# Antibody Fv design against the Vibrio cholerae MsrB domain

The target was the MsrB domain of peptide methionine sulfoxide reductase MsrA/MsrB from Vibrio cholerae serotype O1.

Target sequence: DEQIRAKLTSLQYKVTQRDGTERPFDNEYWDNKEEGIYVDIVSGEPLFSSTDKYDSKTGWPSFTQPLNSSYIVTKDDNSLFYTRTEVRSRFADSHLGHVFNDGPAPTGLRYCMNSAAMRFIPK

Starting Fv, numbered sequentially along each chain: VH: QVQLVQSGAEVKKPGASVKVSCKASGYNFTAFLINWVRQAPGQGLEWMGWIDSLQDKTDYAQKVQGRVTMTADTSTSTAYMDLRSLRSDDTAVYYCARSYIGSTSLFFDVWGQGTTVTVSS VL: DIVMTQTPLSLSVTPGQPASISCKSSQSLLNKYGDILLYWYLQKPGQPPQLLIYEASYRWSGVPDRFSGSGSGTDFTLKISRVEAEDVGIYYCMQSLQKPFTFGQGTKVEIK

The two are predicted to dock like this:
């Protein structure tokens, strides 16, 4: 935990290690349209591709599916006034965000992610 | 542009019901909660409840529990608030307001213009 | 219910002078993530409320920098460094830590 805290900004630490959420429309990747992949800020494990990114108009980066489901863990999250499905990285166990079933076809899924939990690697 | 447009003013007698609509545009309707907040003449703001149109779930303030029903039609991006058994102290301006579902905090960034409901004999 | 108490309830300010509004909550508004769930809204005459300050201290998009929020725990302050004519209206604090979400009584700001 001390090594992780030393390597992350306070926002990155709050999001990944303390399950925080960053501000909508005021985060690094909400409007990023560059080609590349998004990796876990802690471990570097691959999470999402730009090809699955779309504009959900929510103010957070949104994806229709992960690059590889084996790097993604989901669980119920009752921390607010309603149940959500939390998304975490498998190896770093970073809080990434939440997944919803109101996404576009064909998956129908919206992975609503915190930019602070990820690092973008351009193609 | 993100917008919430509410139905027009209503005049009702005690014991009647009122149904106020709130039509959303310019954003993904199911990604946000719709909250209802009312303001009696010359008074402050009172939160009444919210609807999660994605999960079809509601939560009501205790003061109006049993008299209010909040619904949504996702095909028209419209939320509704139905208040029954009206009393004179239900006279107020009724606002719809959206809040983010994915946030750890709930705040109202876009409000409708308000709907005046007058309950008088 | 969490009670939100605003002082003063009315404030008359000479244009260009500062204004300060206090909001006190009946319990701490800090959640387990370290967020302060306190918000400020302005209701201009004849308009719905509009968001000014998010999580005690962050200005919402488009809000002039003469508005600032501060505080922690149960004591919060909204400051306007130089009041302008467009700042007239009723200011409300709100908490979203627990249901029902509750507002302060409002502070009416006028120009004298």
């Amino acid at each position: 935990d001390e090594q992780i805290r030393a390597k992350l900004t306070s926002l990155q630490y709050k999001v990944t290690q303390r399950d925080g959420t960053e501000r909508p429309f005021d985060n690094e990747y909400w409007d990023n349209k560059e080609e590349g992949i998004y990796v876990d800020i802690v471990s570097g494990e691959p999470l999402f591709s730009s090809t699955d990114k779309y504009d959900s108009k929510t103010g957070w980066p949104s994806f229709t599916q992960p690059l590889n489901s084996s790097y993604i863990v989901t669980k119920d999250d009752n921390s607010l006034f309603y149940t959500r499905t939390e998304v975490r990285s498998r190896f770093a166990d970073s809080h990434l965000g939440h997944v919803f079933n109101d996404g576009p076809a064909p998956t129908g899924l919206r992975y609503c992610m915190n930019s602070a939990a990820m690092r973008f690697i351009p193609k | 542009q993100v917008q919430l447009v509410q139905s027009g003013a209503e005049v009702k007698k005690p014991g009647a019901s009122v149904k106020v609509s709130c039509k959303a545009s310019g954003y993904n309707f199911t990604a946000f909660l719709i909250n209802w907040v009312r303001q009696a003449p010359g008074q402050g703001l009172e939160w009444m409840g919210w609807i999660d149109s994605l999960q079809d779930k509601t939560d009501y303030a205790q003061k109006v529990q049993g008299r209010v029903t909040m619904t949504a039609d996702t095909s028209t991006s419209t939320a509704y608030m139905d208040l029954r058994s009206l009393r004179s102290d239900d006279t107020a301006v009724y606002y719809c307001a959206r809040s983010y579902i994915g946030s750890t905090s709930l705040f109202f960034d876009v409000w409708g213009q308000g709907t005046t409901v007058t309950v008088s004999s | 219910d969490i009670v939100m108490t605003q002082t003063p309830l009315s404030l008359s300010v000479t244009p260009g002078q500062p204004a300060s509004i206090s909001c006190k909550s009946s319990q701490s508004l800090l959640n387990k993530y370290g967020d302060i769930l306190l918000y400020w809204y302005l209701q201009k005459p004849g308009q719905p409320p509009q968001l000014l300050i998010y999580e005690a201290s962050y200005r919402w998009s488009g809000v002039p920098d003469r508005f600032s929020g501060s505080g922690s725990g149960t004591d919060f302050t909204l400051k306007i460094s130089r009041v302008e004519a467009e700042d007239v209206g009723i200011y409300y604090c709100m908490q979203s830590l627990q249901k029902p979400f509750t507002f302060g009584q409002g502070t009416k700001v006028e120009i004298k």

All structures and outcomes here were computed predictions, and none was confirmed by experiment.

## Round 1: heavy Y100W and G102S

In CDR-H3, heavy Tyr100 rested against target Pro24, Phe25 and Trp60, while the heavy Gly102 backbone hydrogen-bonded to target Arg84. Following Y100W and G102S, predicted binding was reduced, and the starting design remained the running best.

The tryptophan also reached target Thr58, and the serine added target Thr21 and Phe100. However, other heavy residues lost packing against target Phe81, Tyr82 and Phe100, which may have outweighed those gains.

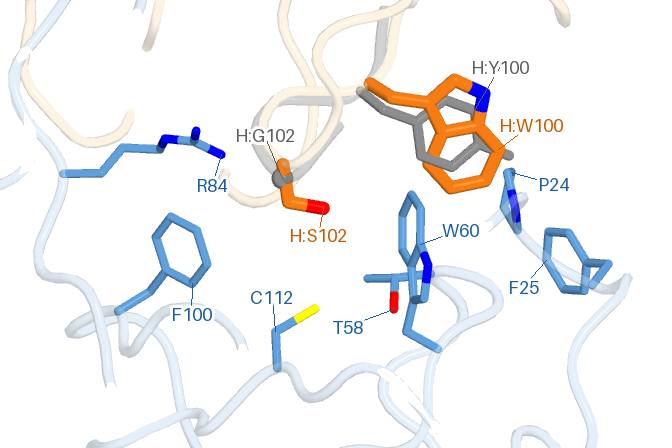
Heavy Y100W and G102S near target Pro24, Phe25, Trp60 and Arg84, with old side chains gray, new ones orange and target residues blue. In every panel, a dashed line is a polar contact in that particular model; a bond that most other predictions lack is treated as absent in the text.

## Round 2: heavy Y100W and G102P

The same swap beside target Pro24, Phe25 and Trp60 was paired with proline at heavy Gly102, the backbone partner of target Arg84. With Y100W and G102P, modelled binding held steady versus the running best, and neither was kept.

The proline kept that bond, added one to target Thr21 and lay against target Trp60 and Phe100. The tryptophan traded target Phe25 for Arg23. Alongside it, proline appeared better tolerated than serine, perhaps because a nonpolar ring suited the aromatic surroundings.

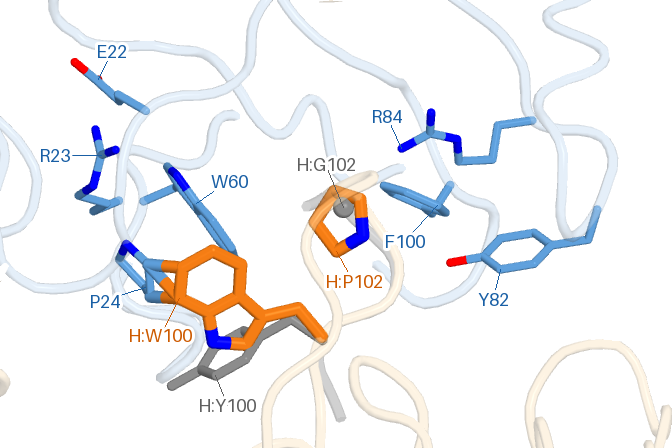
Heavy G102P and Y100W near target Arg23, Pro24, Trp60, Arg84 and Phe100.

## Round 3: heavy Q55D and light Y33H

Heavy Gln55 in CDR-H2 hydrogen-bonded to the target Thr83 backbone. Light Tyr33 in CDR-L1 touched target Arg18 and Asp19 and hydrogen-bonded to target Ser79. According to the prediction, Q55D and Y33H made the binder worse at holding the target, and both were dropped.

No reliable pose emerged. Aspartate is shorter than glutamine and lacks its side-chain hydrogen-bond donor, so it may have broken the backbone contact, but neither swap was tested alone.

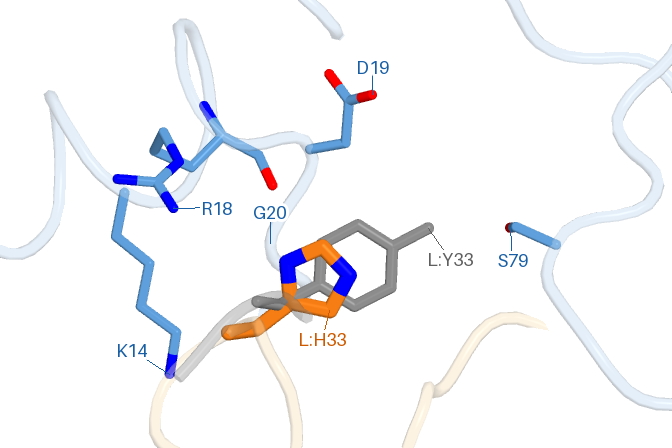
Light Y33H near target Lys14, Arg18, Asp19 and Ser79.

## Round 4: heavy N28H

Heavy Asn28 in CDR-H1 only grazed target Ser56, Asp102 and Arg110. Against the target, the N28H variant was predicted to perform on par with the running best, and it was not retained.

The histidine met target Thr58, Asp102 and Arg110, hydrogen-bonding to the aspartate. Meanwhile, light Tyr33 let go of target Arg18 and Ser79, possibly cancelling the local gain.

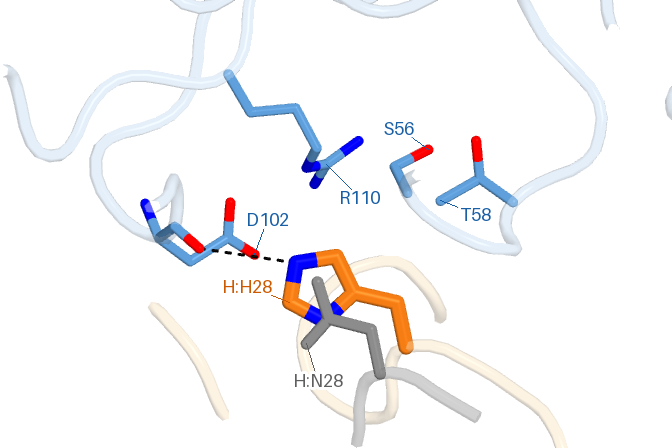
Heavy N28H near target Ser56, Thr58, Asp102 and Arg110.

## Round 5: heavy L106E

Heavy Leu106 in CDR-H3 lay against target Phe81. Following L106E, computed binding was reduced, and the leucine stayed.

The complex was too uncertain to assign contacts. A plausible cost was stripping water from a charged carboxylate beside an aromatic ring.

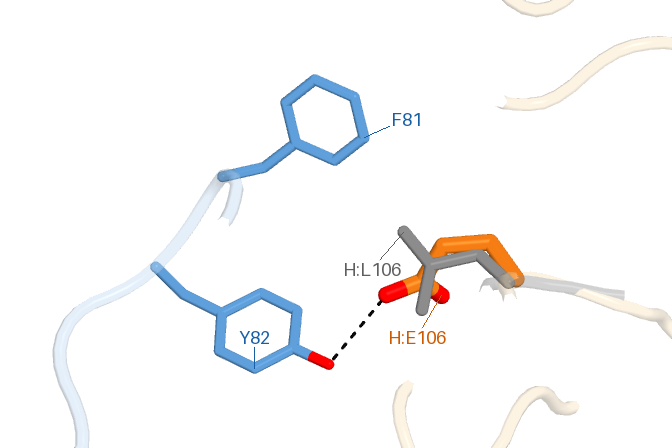
Heavy L106E near target Phe81 and Tyr82.

## Round 6: heavy Y100D and light K99E

Heavy Tyr100 covered target Pro24, Phe25 and Trp60, and light Lys99 in CDR-L3 leaned on target Phe81. With Y100D and K99E, predicted binding held steady, leaving the running best unchanged.

The aspartate retained only target Trp60, while the glutamate still touched target Phe81. The tyrosine ring seemed dispensable in this pairing, although K99E or new contacts, such as heavy Asn28 bonding to target Asp102, could have compensated.

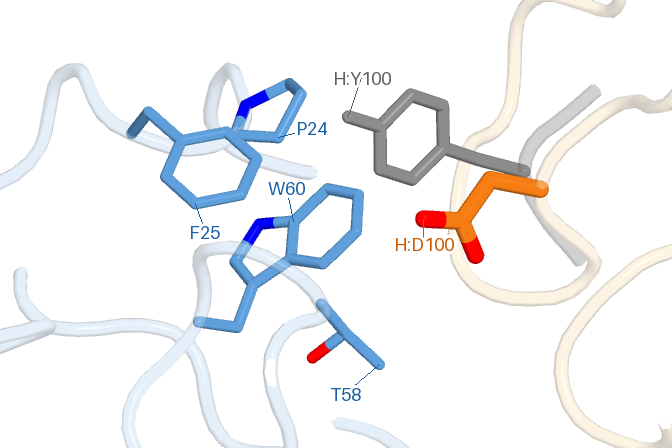
Heavy Y100D near target Pro24, Phe25, Thr58 and Trp60.

## Round 7: light Y33F and K99L

Light Tyr33 contacted target Arg18, Asp19 and Ser79, and light Lys99 touched target Phe81. According to the prediction, Y33F and K99L made the binder slightly better at holding the target. This variant became the running best.

The phenylalanine kept only target Asp19, the leucine sat against target Phe81, and light Trp60 picked up target Pro24. An uncharged, hydrophobic side chain may have suited Phe81 better, though the swaps' contributions were not separated.

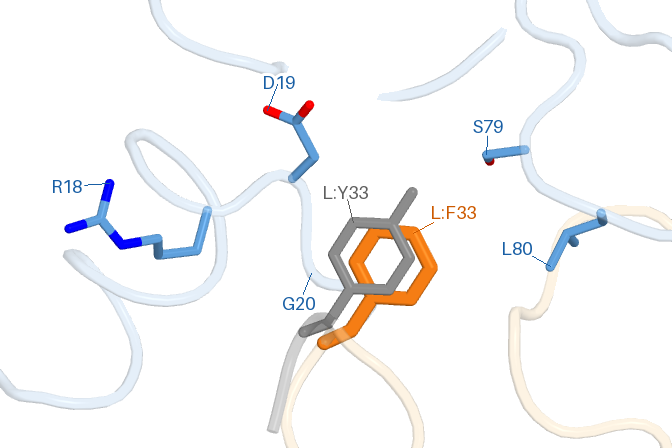
Light Y33F near target Arg18, Asp19 and Ser79.

## Round 8: heavy N28Y and T30A

In the running best, heavy Asn28 and Thr30 of CDR-H1 both hydrogen-bonded to target Asp102. Against the target, the variant with N28Y and T30A was predicted to perform far worse than the running best, and it was discarded.

The binder could not be placed reliably. Losing the threonine hydroxyl may have left target Asp102 without a partner, but the bulky tyrosine could also have interfered.

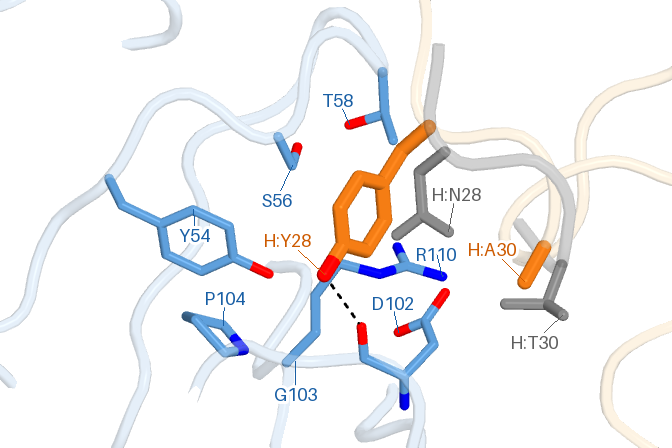
Heavy N28Y and T30A near target Ser56, Thr58, Asp102 and Arg110.

## Round 9: light F33G

Light Phe33 rested on target Asp19. Following F33G, predicted binding was essentially unaltered, and the phenylalanine was retained.

The glycine merely brushed target Lys14 and Arg18, while heavy Ile101 gained packing and a backbone bond with target Arg84. Removing the whole side chain at so little cost suggested that the ring contributed little.

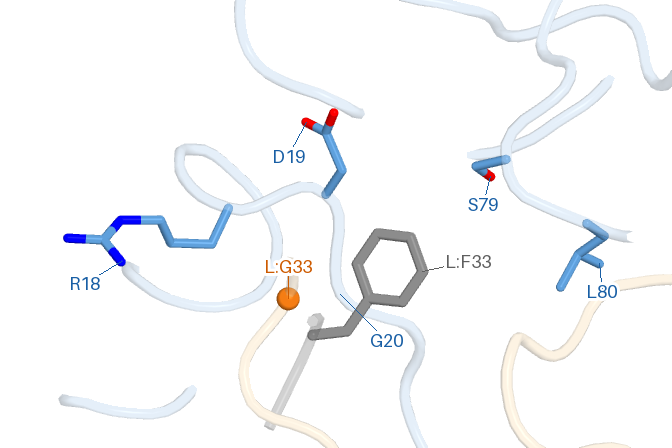
Light F33G near target Arg18, Asp19 and Ser79.

## Round 10: heavy S103D and light F33N

Heavy Ser103 in CDR-H3 touched target Trp60 and bonded through its backbone to target Tyr82, while light Phe33 met target Asp19. With S103D and F33N, modelled binding held steady versus the running best, and neither was carried forward.

The aspartate formed hydrogen bonds to target Thr21, His95, His98 and Asn114, and the asparagine backbone bonded to target Arg18. However, heavy Ile101 lost its packing against target Tyr82 and Phe100, and heavy Gln55 lost its bond to target Thr83. The new polar network apparently replaced existing contacts without a net benefit.

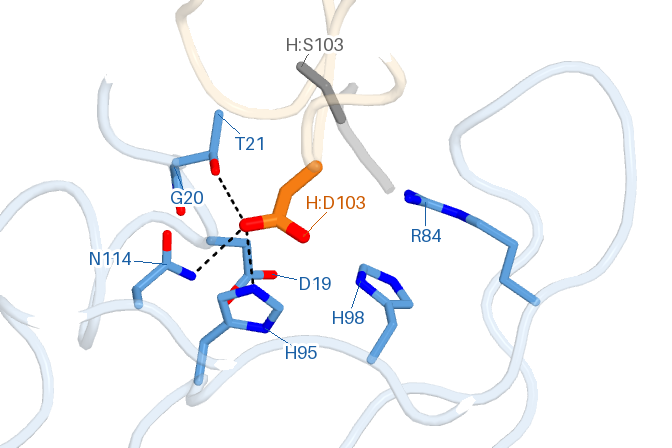
Heavy S103D near target Thr21, His95, His98 and Asn114, with the old binder laid onto the new pose.

## Round 11: heavy N28L and L106Q

Heavy Asn28 hydrogen-bonded to target Asp102, and heavy Leu106 now touched both target Phe81 and Tyr82. According to the prediction, N28L and L106Q made the binder better at holding the target, and both entered the running best.

The new leucine lay against target Arg110, and the glutamine hydrogen-bonded to target Tyr82. Heavy Ile101 also gained a backbone bond to target Arg84. Unlike the glutamate of round 5, glutamine may have offered a polar partner without the cost of burying a charge. Either swap could have driven the gain.

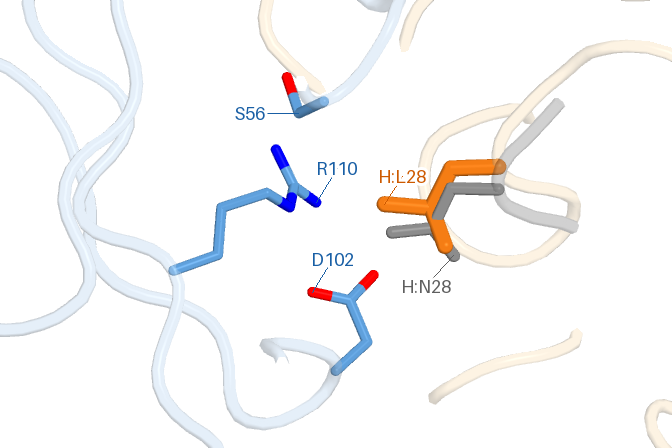
Heavy N28L near target Ser56, Asp102 and Arg110.

## Round 12: heavy D52N

Heavy Asp52 in CDR-H2 made only glancing contact with target Tyr82. Against the target, the D52N variant was predicted to perform better than the running best, and it took that place.

The asparagine's contact was just as marginal, and heavy Ser103 lost its backbone bond to target Tyr82, so the contacts did not explain the gain. Removing a charge near this aromatic loop was one possible reason.

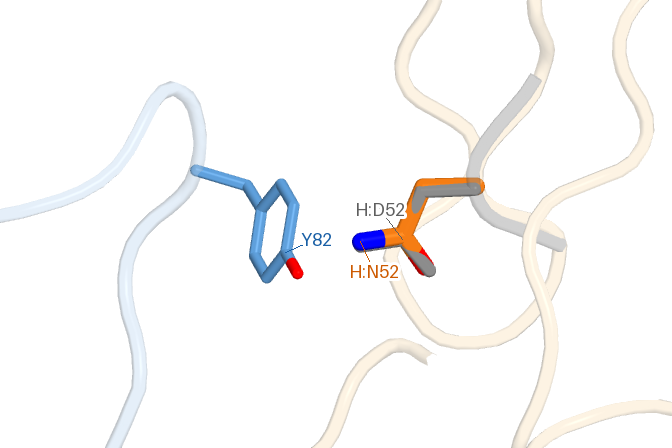
Heavy D52N near target Tyr82.

## Round 13: heavy Y100P

Heavy Tyr100 sat against target Pro24, Phe25 and Trp60. Following Y100P, predicted binding was greatly reduced, and the tyrosine stayed.

The proline touched only target Trp60. Aspartate had lost the same contacts in round 6 without a clear penalty, so proline's restricted backbone and missing amide hydrogen may have mattered more than the absent aromatic ring.

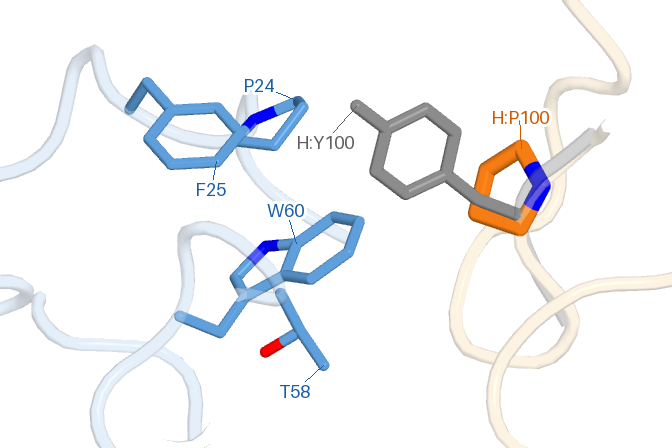
Heavy Y100P near target Pro24, Phe25, Thr58 and Trp60.

## Round 14: heavy I101W and light F33T

Heavy Ile101 in CDR-H3 nestled against target Tyr82 and Phe100, with backbone bonds to target Tyr82 and Arg84. Light Phe33 touched target Asp19. With I101W and F33T, computed binding deteriorated sharply versus the running best, and both were rejected.

The tryptophan kept only target Phe100, and the threonine scarcely reached the target. Heavy Leu33, Leu54 and Gln55 also lost contacts. Since light position 33 had tolerated glycine, an oversized tryptophan was the likelier cause, though it was not tested alone.

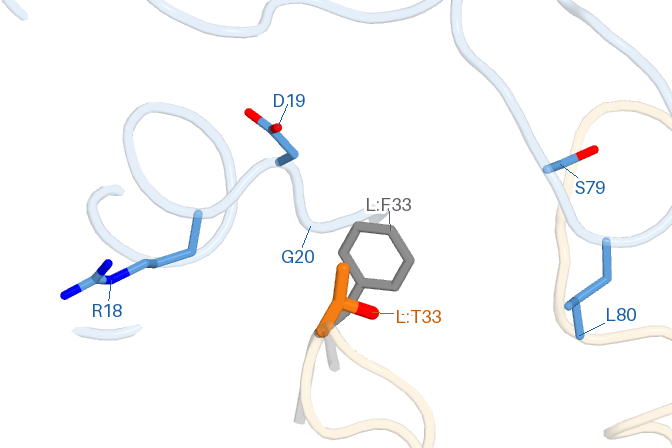
Light F33T near target Arg18, Asp19 and Ser79.

## Final design

The overall best came from round 12 and carried heavy N28L, D52N and L106Q with light Y33F and K99L. It was predicted to bind far better than the start, with a confidently modelled interface.

Final Fv: VH: QVQLVQSGAEVKKPGASVKVSCKASGYLFTAFLINWVRQAPGQGLEWMGWINSLQDKTDYAQKVQGRVTMTADTSTSTAYMDLRSLRSDDTAVYYCARSYIGSTSQFFDVWGQGTTVTVSS VL: DIVMTQTPLSLSVTPGQPASISCKSSQSLLNKFGDILLYWYLQKPGQPPQLLIYEASYRWSGVPDRFSGSGSGTDFTLKISRVEAEDVGIYYCMQSLQLPFTFGQGTKVEIK

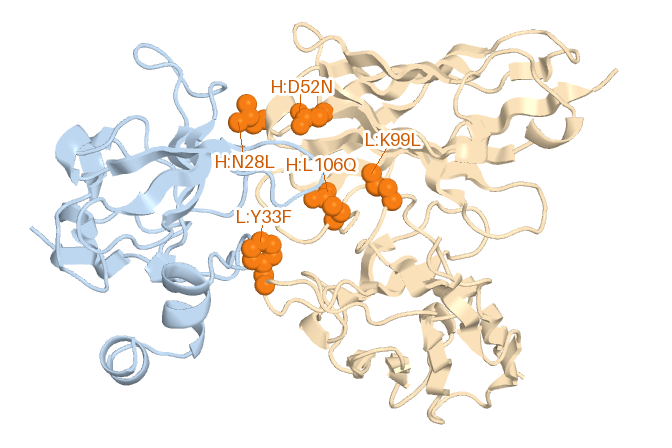
The whole final complex, with the target pale blue, the binder pale orange and side chains that differ from the start as orange spheres.

## What the predictions favored

The predictions favored mostly hydrophobic cover for target Phe81, Tyr82 and Phe100, supplied by heavy Leu33, Trp50, Leu54 and Ile101 and light Leu99 and Phe101. Neutral amides fitted at heavy 52 and 106 beside this patch, with D52N the only gain traced to a single swap.

Hydrogen bonds ran from the backbone of heavy 101 and 102 to target Arg84, from heavy Thr30 to target Asp102, and from heavy Gln55 to target Thr83. Elsewhere, heavy Tyr100 covered target Pro24, Phe25 and Trp60, and heavy Leu28 met target Arg110. Acidic light Asp35 and Glu55 paired with target Lys14 and Arg23, respectively, though neither was varied. Light 33 appeared to need no large side chain.

The predictions argued against negative charge at heavy 52 or 106 and proline at heavy 100. On the weaker evidence of paired swaps, they also disfavored tryptophan at heavy 101, serine at heavy 102, aspartate at heavy 55, and heavy N28Y combined with T30A.